A tryptophan, set in a loop between a proline and a histidine, marked the site on Paucilactobacillus dihydrofolate reductase addressed by a 71-residue minibinder. Every structure and binding outcome described here came from computation rather than experiment.

Target sequence: MIGFIWAEDLDGNIGSNGQLPWHLPADMARFKKLTTGHTIVMGKATYESMKRPLPKRRNIVLSSSLEERDGIEIVRNISELSKLLAGIDDDIYIIGGAGVFNSTVSMADHLFRTVIESRYNGDTKIPPIDYSNWRLIEQFDHAADEKNESGYRFETWQKLNVE

Starting binder: MTGKEKVQKRLEEYQKIYDKEGVTSRELRKLYDAMVETYYENLDTFKKFPKLKARFYYLLRYARLFIDDDE

Predicted structure:
């Protein structure tokens, strides 16, 4: 399984200057539950913001320029990424950012989308996804509460078989 | 020092802790707890300054993601 995992607002914004302006601990918990023990794929900018590899996960970074360092595996282009992922017998989550999502959208067979039920002034969007090629298989709606400042829903989409 | 400037200074201190080489899960848990407290103590400041809020949340999320919940 190769899945995209991200959060967006009602306008499809995934950040403002690369950063999200809302506090949703439930989304953090979902991300951690889904990805822990599995493989994650990210771009250079996402890795540099994290400063270190996420623990208990196989960390793969797509970058032509990032220096080698302990705890990550670097692939230099999409061809290398595709070959590496084809040899992985595990769940794989592509975690962003927008450039990596753009480069990898054809590889994904699952979408794990969090929709934040608010609108923010953002400058970065998820790449266009034609959802007519996908089936919604799960959705859970949640209201705002004391710890989550906005309403939100967790969606899981599965790619329709195109053989 | 304004509310904005106080939060900016705290965020810089938190960023230094997060950026520390060899930072432990226990240290990140302490950082996360301190950041949550700072967030709720400064709600009006964060409402006024969305870019500061976004920077604060980004670090808060990273601190949370690197905590080992199985400890």
């Amino acid at each position: 399984m190769i899945g995209f995992i991200w959060a967006e607002d009602l306008d499809g914004n995934i950040g403002s200057n690369g950063q999200l302006p809302w506090h949703l601990p439930a989304d953090m918990a979902r991300f951690k539950k889904l990805t822990t023990g599995h493989t994650i794929v990210m771009g250079k900018a996402t890795y540099e913001s994290m400063k270190r590899p996420l623990p208990k996960r196989r960390n793969i970074v797509l970058s032509s320029s990032l220096e080698e360092r302990d705890g990550i595996e670097i692939v230099r282009n999409i061809s290398e990424l595709s070959k590496l992922l084809a040899g992985i017998d595990d769940d794989i989550y592509i975690i962003g950012g927008a450039g990596v999502f753009n480069s990898t959208v054809s590889m994904a067979d699952h979408l794990f989308r969090t929709v934040i039920e608010s609108r923010y002034n953002g400058d970065t969007k998820i790449p266009p996804i034609d959802y007519s090629n996908w089936r919604l298989i799960e959705q859970f709606d949640h209201a705002a509460d004391e710890k989550n400042e906005s309403g939100y829903r967790f969606e899981t989409w599965q790619k329709l078989n195109v053989e | 020092m304004t509310g904005k400037e106080k939060v900016q200074k705290r965020l810089e201190e938190y960023q230094k802790i997060y950026d520390k080489e060899g930072v432990t899960s226990r240290e990140l848990r302490k950082l996360y707890d301190a950041m949550v407290e700072t967030y709720y103590e400064n709600l009006d400041t964060f409402k006024k300054f969305p870019k500061l809020k976004a920077r604060f949340y980004y670090l808060l999320r990273y601190a949370r993601l690197f905590i080992d919940d199985d400890e």

The binder met the enzyme mainly through its third helix and the acidic tail that followed. Each mutant was made from, and compared with, the best design up to that point, called the parent sequence. All mutations were in the binder.

## Phe66Ile/Asp69Asn

Phe66Ile/Asp69Asn weakened predicted affinity. In the parent sequence, Phe66 on helix 3 lay against target Met50 and the Arg52–Pro55 loop, while Asp69 in the tail formed a salt bridge with target Lys32. Neither replacement could be placed reliably, so contacts could not explain the decline. The pair was dropped.

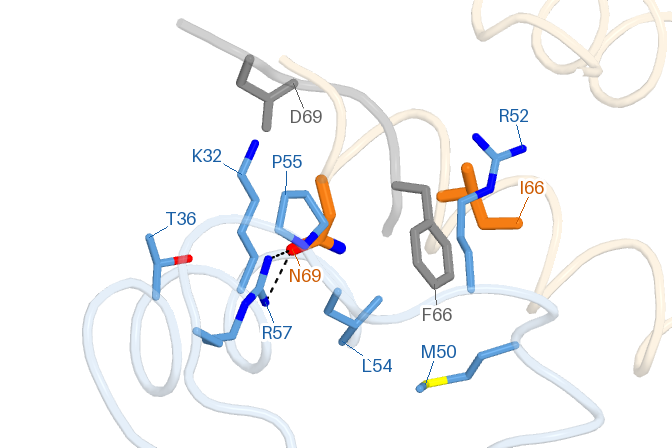
Phe66Ile/Asp69Asn near target Lys32, Met50, Arg52 and Leu54, with old side chains gray, new ones orange and target residues blue. In every panel, a dashed line is a polar contact in that particular model; the text counts only contacts that most of the models share.

## Tyr57Leu/Arg64Phe

Taken together, Tyr57Leu/Arg64Phe appeared to favor modelled binding greatly. On helix 3, Leu57 kept the tyrosine's contacts with target Trp22 and His23 but gave up those with Pro21 and Glu149. Phe64 removed a positive charge beside target Lys32 and extended packing from Met28 to Ala29 and Lys32. Exchanging repulsion for nonpolar contact plausibly helped, although this mutant did not separate the two mutations. It became the parent sequence.

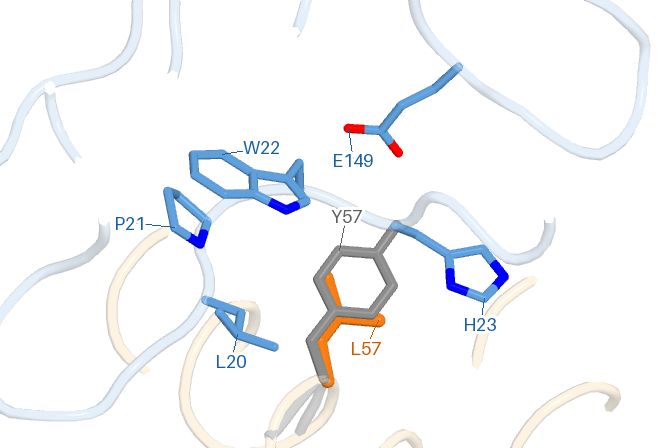
Tyr57Leu beside target Pro21, Trp22, His23 and Glu149.

## Tyr62Phe

According to the model, Tyr62Phe likely had little effect on binding. The ring, on helix 3, still rested on target Ser49 and Met50, suggesting that the lost hydrogen bond to Ser49 contributed little. Tyr62 was kept.

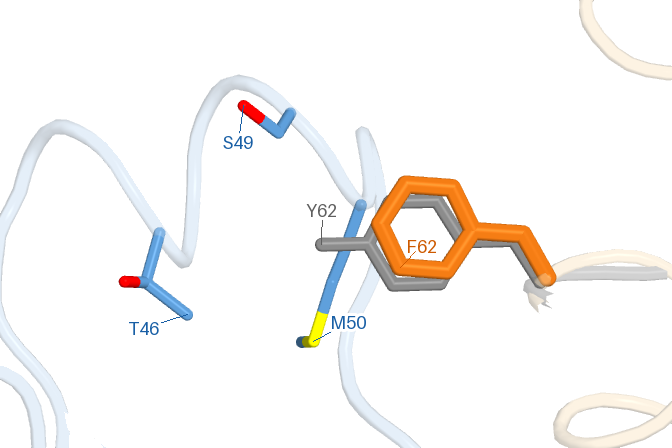
Tyr62Phe with target Thr46, Ser49 and Met50.

## Asp19Pro/Leu65Asn

Asp19Pro/Leu65Asn lowered computed affinity. Pro19 engaged target Arg52, which the aspartate had only grazed. On helix 3, Asn65 traded the leucine's contact with target Phe31 for contact with Leu54 and hydrogen bonding to Arg57. Either the lost hydrophobic packing or the strain of a proline in helix 1 could have been responsible, and neither mutation was retained.

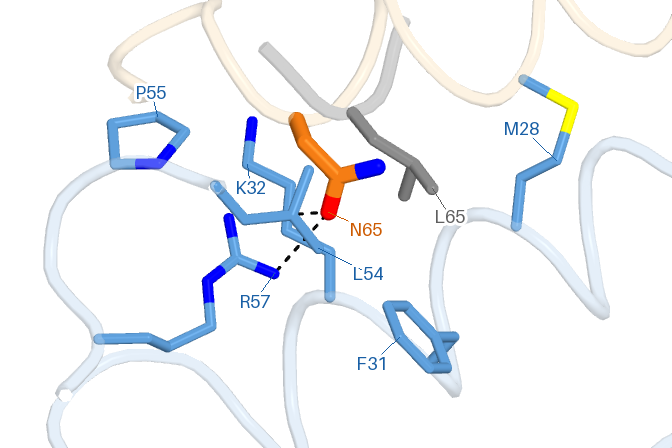
Leu65Asn among target Phe31, Leu54 and Arg57.

## Leu65Met/Ile67Glu

As a pair, Leu65Met/Ile67Glu appeared to disfavor predicted binding. Met65 preserved the contact with target Phe31 and also reached Met28. In the tail, Glu67 gained a salt bridge to target Lys32 as binder Asp69 lost its own, so the added acid may merely have competed for the same partner. The parent sequence stood.

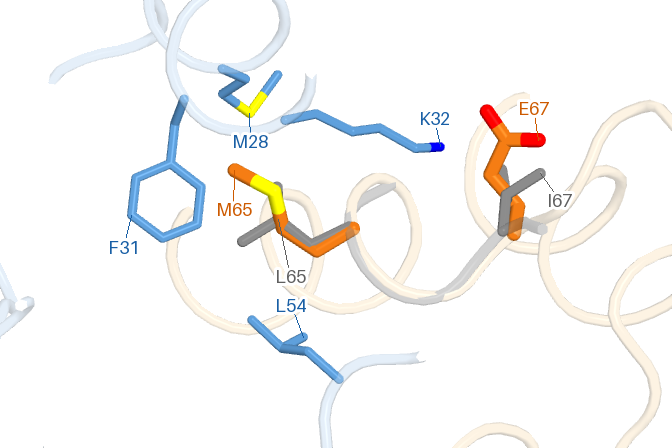
Leu65Met/Ile67Glu near target Met28, Phe31 and Lys32.

## Phe64Arg/Leu65Asp

The model indicated that Phe64Arg/Leu65Asp likely diminished binding. Arg64 returned a positive charge to the vicinity of target Lys32 and lost contact with Ala29, while Asp65 only brushed target Phe31. Charged side chains seemed poorly suited to this largely nonpolar surface, and the mutant was discarded.

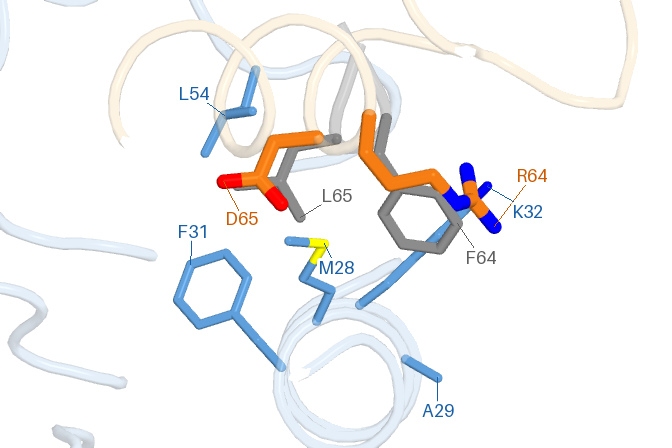
Phe64Arg/Leu65Asp facing target Met28, Ala29, Phe31 and Lys32.

## Lys53Arg

Lys53Arg left predicted affinity about as it was. The arginine, on helix 3, maintained the salt bridge to target Glu149 and added a hydrogen bond to the Pro21 backbone without evident benefit. Lys53 stayed.

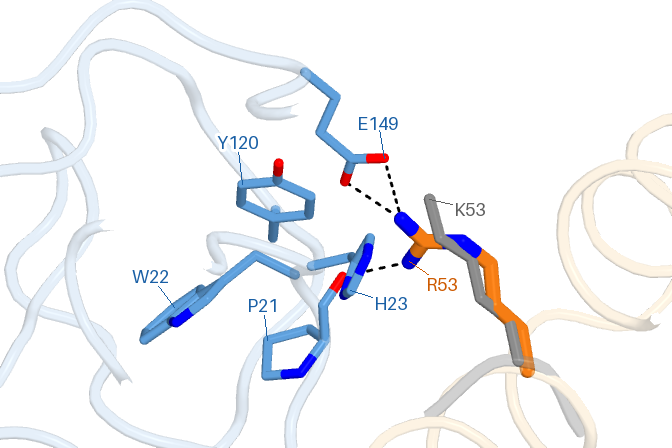
Lys53Arg with target Pro21, Trp22 and Glu149.

## Arg61Ile/Asp70Tyr

In combination, Arg61Ile/Asp70Tyr appeared to disfavor computed binding. On helix 3, Ile61 still touched target Met28 but lacked the arginine's contact with Leu20 and salt bridge to Asp27. In the tail, Tyr70 scarcely met target Lys56, the aspartate's former ionic partner. Lost charge pairing at either position could have accounted for the result, and neither mutation was carried forward.

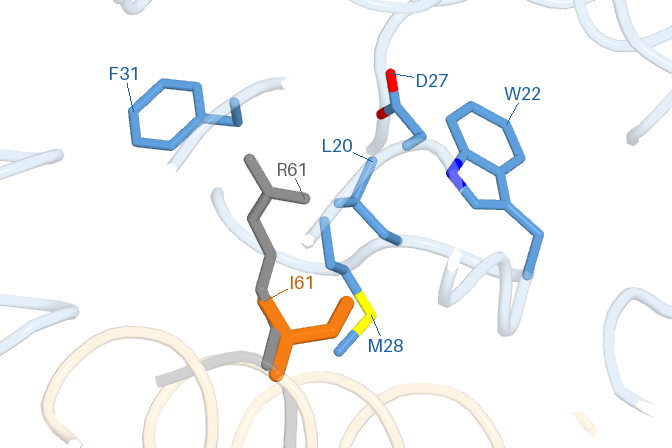
Arg61Ile beside target Leu20, Asp27 and Met28.

## Lys53His

By the model's estimate, Lys53His likely made little difference to binding. The histidine lost the salt bridge to target Glu149 and found no lasting contact in its place, implying that this bridge was dispensable. The parent sequence was unchanged.

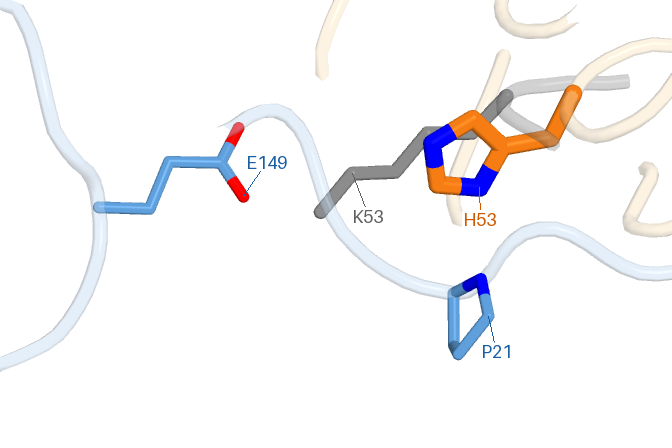
Lys53His near target Pro21 and Glu149.

## Tyr58Leu

Tyr58Leu improved predicted affinity. The tyrosine, on helix 3, had touched target Gly18, Gln19, Leu20 and Ser49, hydrogen bonding to the last, whereas leucine touched only Gln19. The contacts did not explain the gain, though a smaller side chain with a stronger helical preference may have fitted more easily. This mutant became the parent sequence.

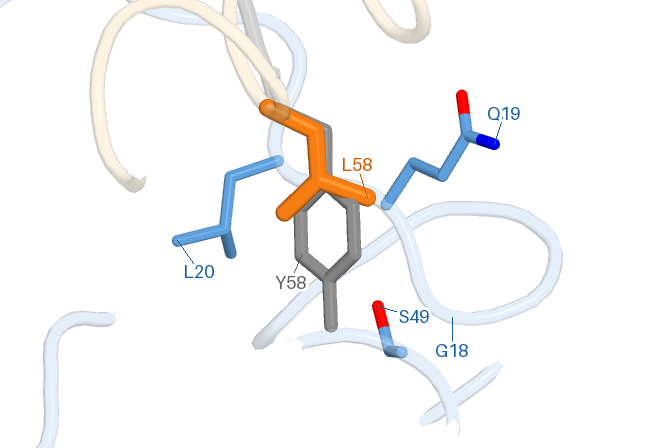
Tyr58Leu with target Gly18, Gln19, Leu20 and Ser49.

## Leu60Arg

Taken on its own, Leu60Arg appeared to disfavor modelled binding severely. The leucine, on helix 3, had leaned on target His23 and Met28, while arginine offered only a hydrogen bond to His23. Binder Tyr40 also lost its hydrogen bond to the backbone of target Lys147. A long, charged side chain was probably hard to accommodate here, and Leu60 was kept.

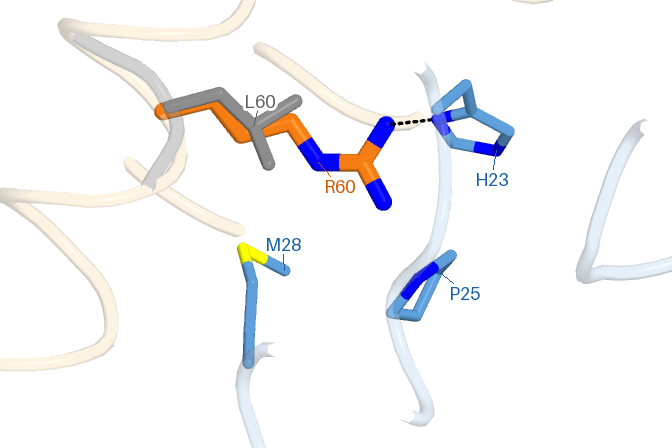
Leu60Arg near target His23, Pro25 and Met28.

## Phe64Gly

According to the model, Phe64Gly likely diminished binding. The backbone hydrogen bond to target Lys32 survived, but the ring's packing against Met28, Ala29 and Lys32 disappeared. This suggested that phenylalanine did more than avoid repulsion, although glycine may also have loosened the helix. The mutation was rejected.

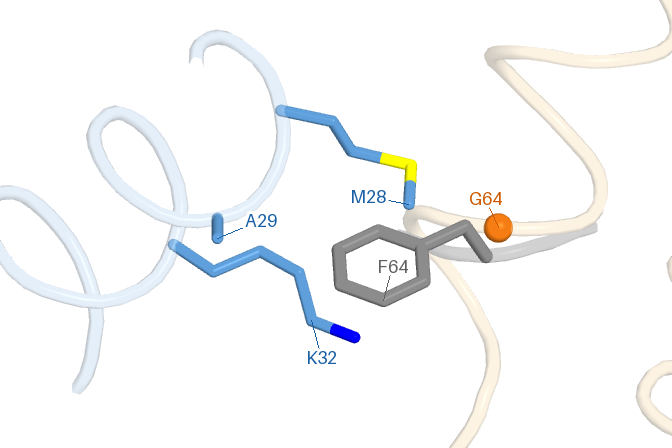
Phe64Gly facing target Met28, Ala29 and Lys32.

## Leu60Gly

Leu60Gly left computed affinity essentially unchanged, despite removing the contacts with target His23 and Met28. The penalty for Leu60Arg therefore seemed to arise from introducing arginine rather than from losing leucine. The parent sequence was retained.

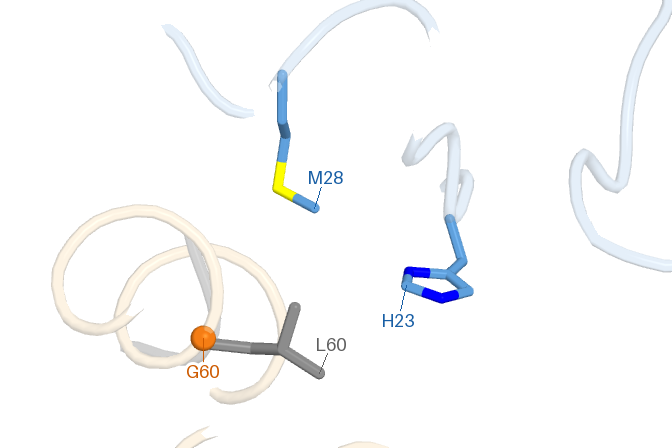
Leu60Gly beside target His23 and Met28.

## Tyr62Trp

By itself, Tyr62Trp appeared neutral for predicted binding. The larger ring still covered target Ser49 and Met50, hydrogen bonded to Ser49, and additionally reached Thr46. All the aromatic residues tried here thus seemed to serve about equally, and Tyr62 remained.

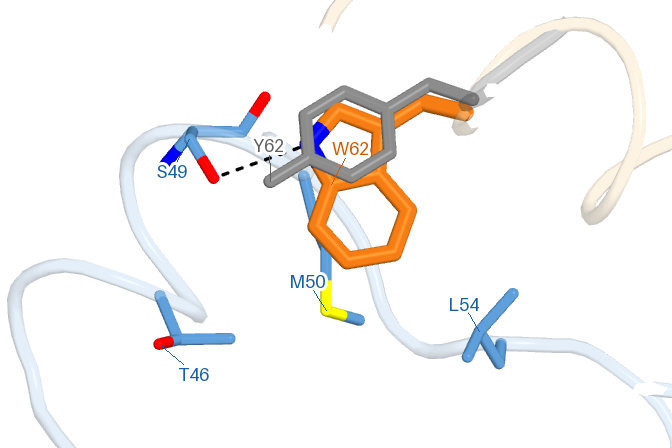
Tyr62Trp among target Thr46, Ser49, Met50 and Leu54.

## Asp33Ala/Phe66Met

The model indicated that Asp33Ala/Phe66Met likely enhanced binding. Position 33, on helix 2, had no persistent target contact before or after. Met66 held on to target Met50, Arg52, Pro53 and Leu54 but no longer reached Pro55. Flexible methionine may have conformed better to this loop, or alanine may have steadied its helix, but the contacts did not settle the matter. Both mutations entered the parent sequence.

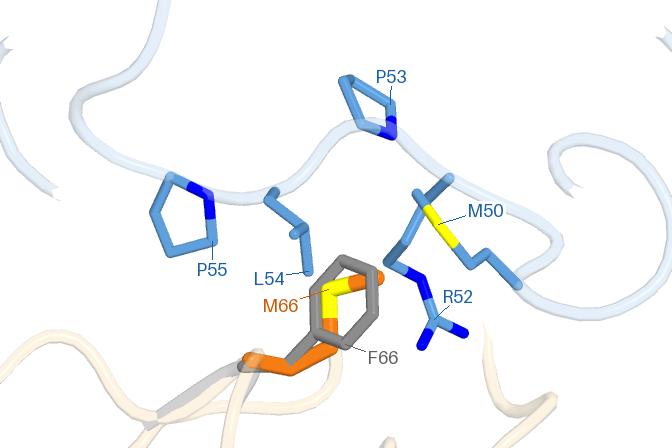
Phe66Met with target Met50, Arg52, Pro53, Leu54 and Pro55.

## Asp19Gln/Phe64Leu

Asp19Gln/Phe64Leu weakened predicted affinity. Gln19 touched target Lys51 but could not reproduce the aspartate's salt bridge. Leu64 reached target Met28 without covering Ala29 and Lys32, and binder Tyr32 lost contact with that methionine. Either mutation could have been costly, and both were dropped.

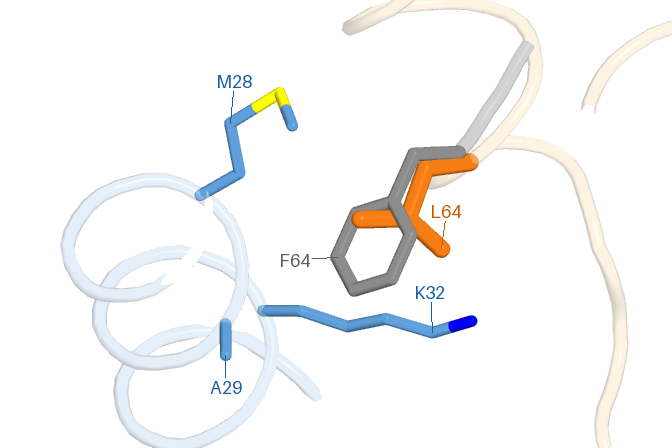
Phe64Leu near target Met28, Ala29 and Lys32.

## Final design and target preferences

The best design carried Asp33Ala/Tyr57Leu/Tyr58Leu/Arg64Phe/Phe66Met. Its interface was modelled with confidence, and its predicted binding was far better than that of the starting binder.

Final binder: MTGKEKVQKRLEEYQKIYDKEGVTSRELRKLYAAMVETYYENLDTFKKFPKLKARFLLLLRYAFLMIDDDE

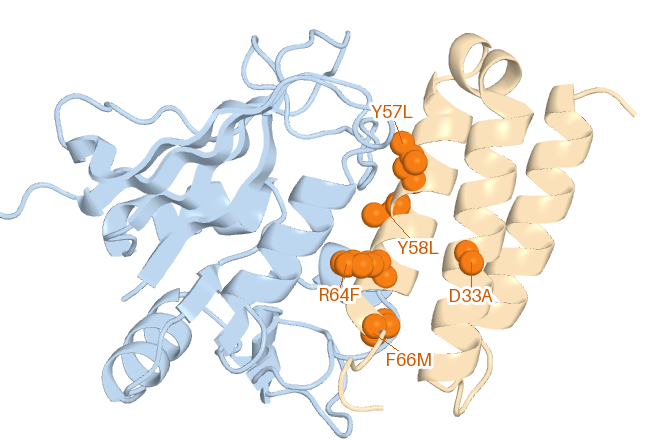
The whole final complex, with the target pale blue, the binder pale orange and side chains that differ from the start as orange spheres.

The predictions favored a largely hydrophobic face on binder helix 3. The clearest preferences were for phenylalanine at position 64, spanning target Met28, Ala29 and Lys32, and for leucine over tyrosine at position 58. Leu57 against target Pro21–His23, Leu65 against target Phe31 and Met66 against target Met50 and the adjoining loop were also favored, though only on the evidence of paired mutations. Position 62 accepted any aromatic ring tried, and position 53 did not require its salt bridge.

Around this face, the favored designs kept Arg61 and placed acids opposite the target's lysines, with binder Asp19 facing Lys51, Asp69 facing Lys32, and Asp68 and Asp70 facing Lys56, although none of these was tested alone. The predictions argued most strongly against arginine at position 60, plainly against glycine at position 64 and, from double mutants, against arginine at position 64 or a polar side chain at position 65. Overall, they favored well-fitted nonpolar side chains bordered by complementary charges, while added hydrogen bonds alone brought no evident gain.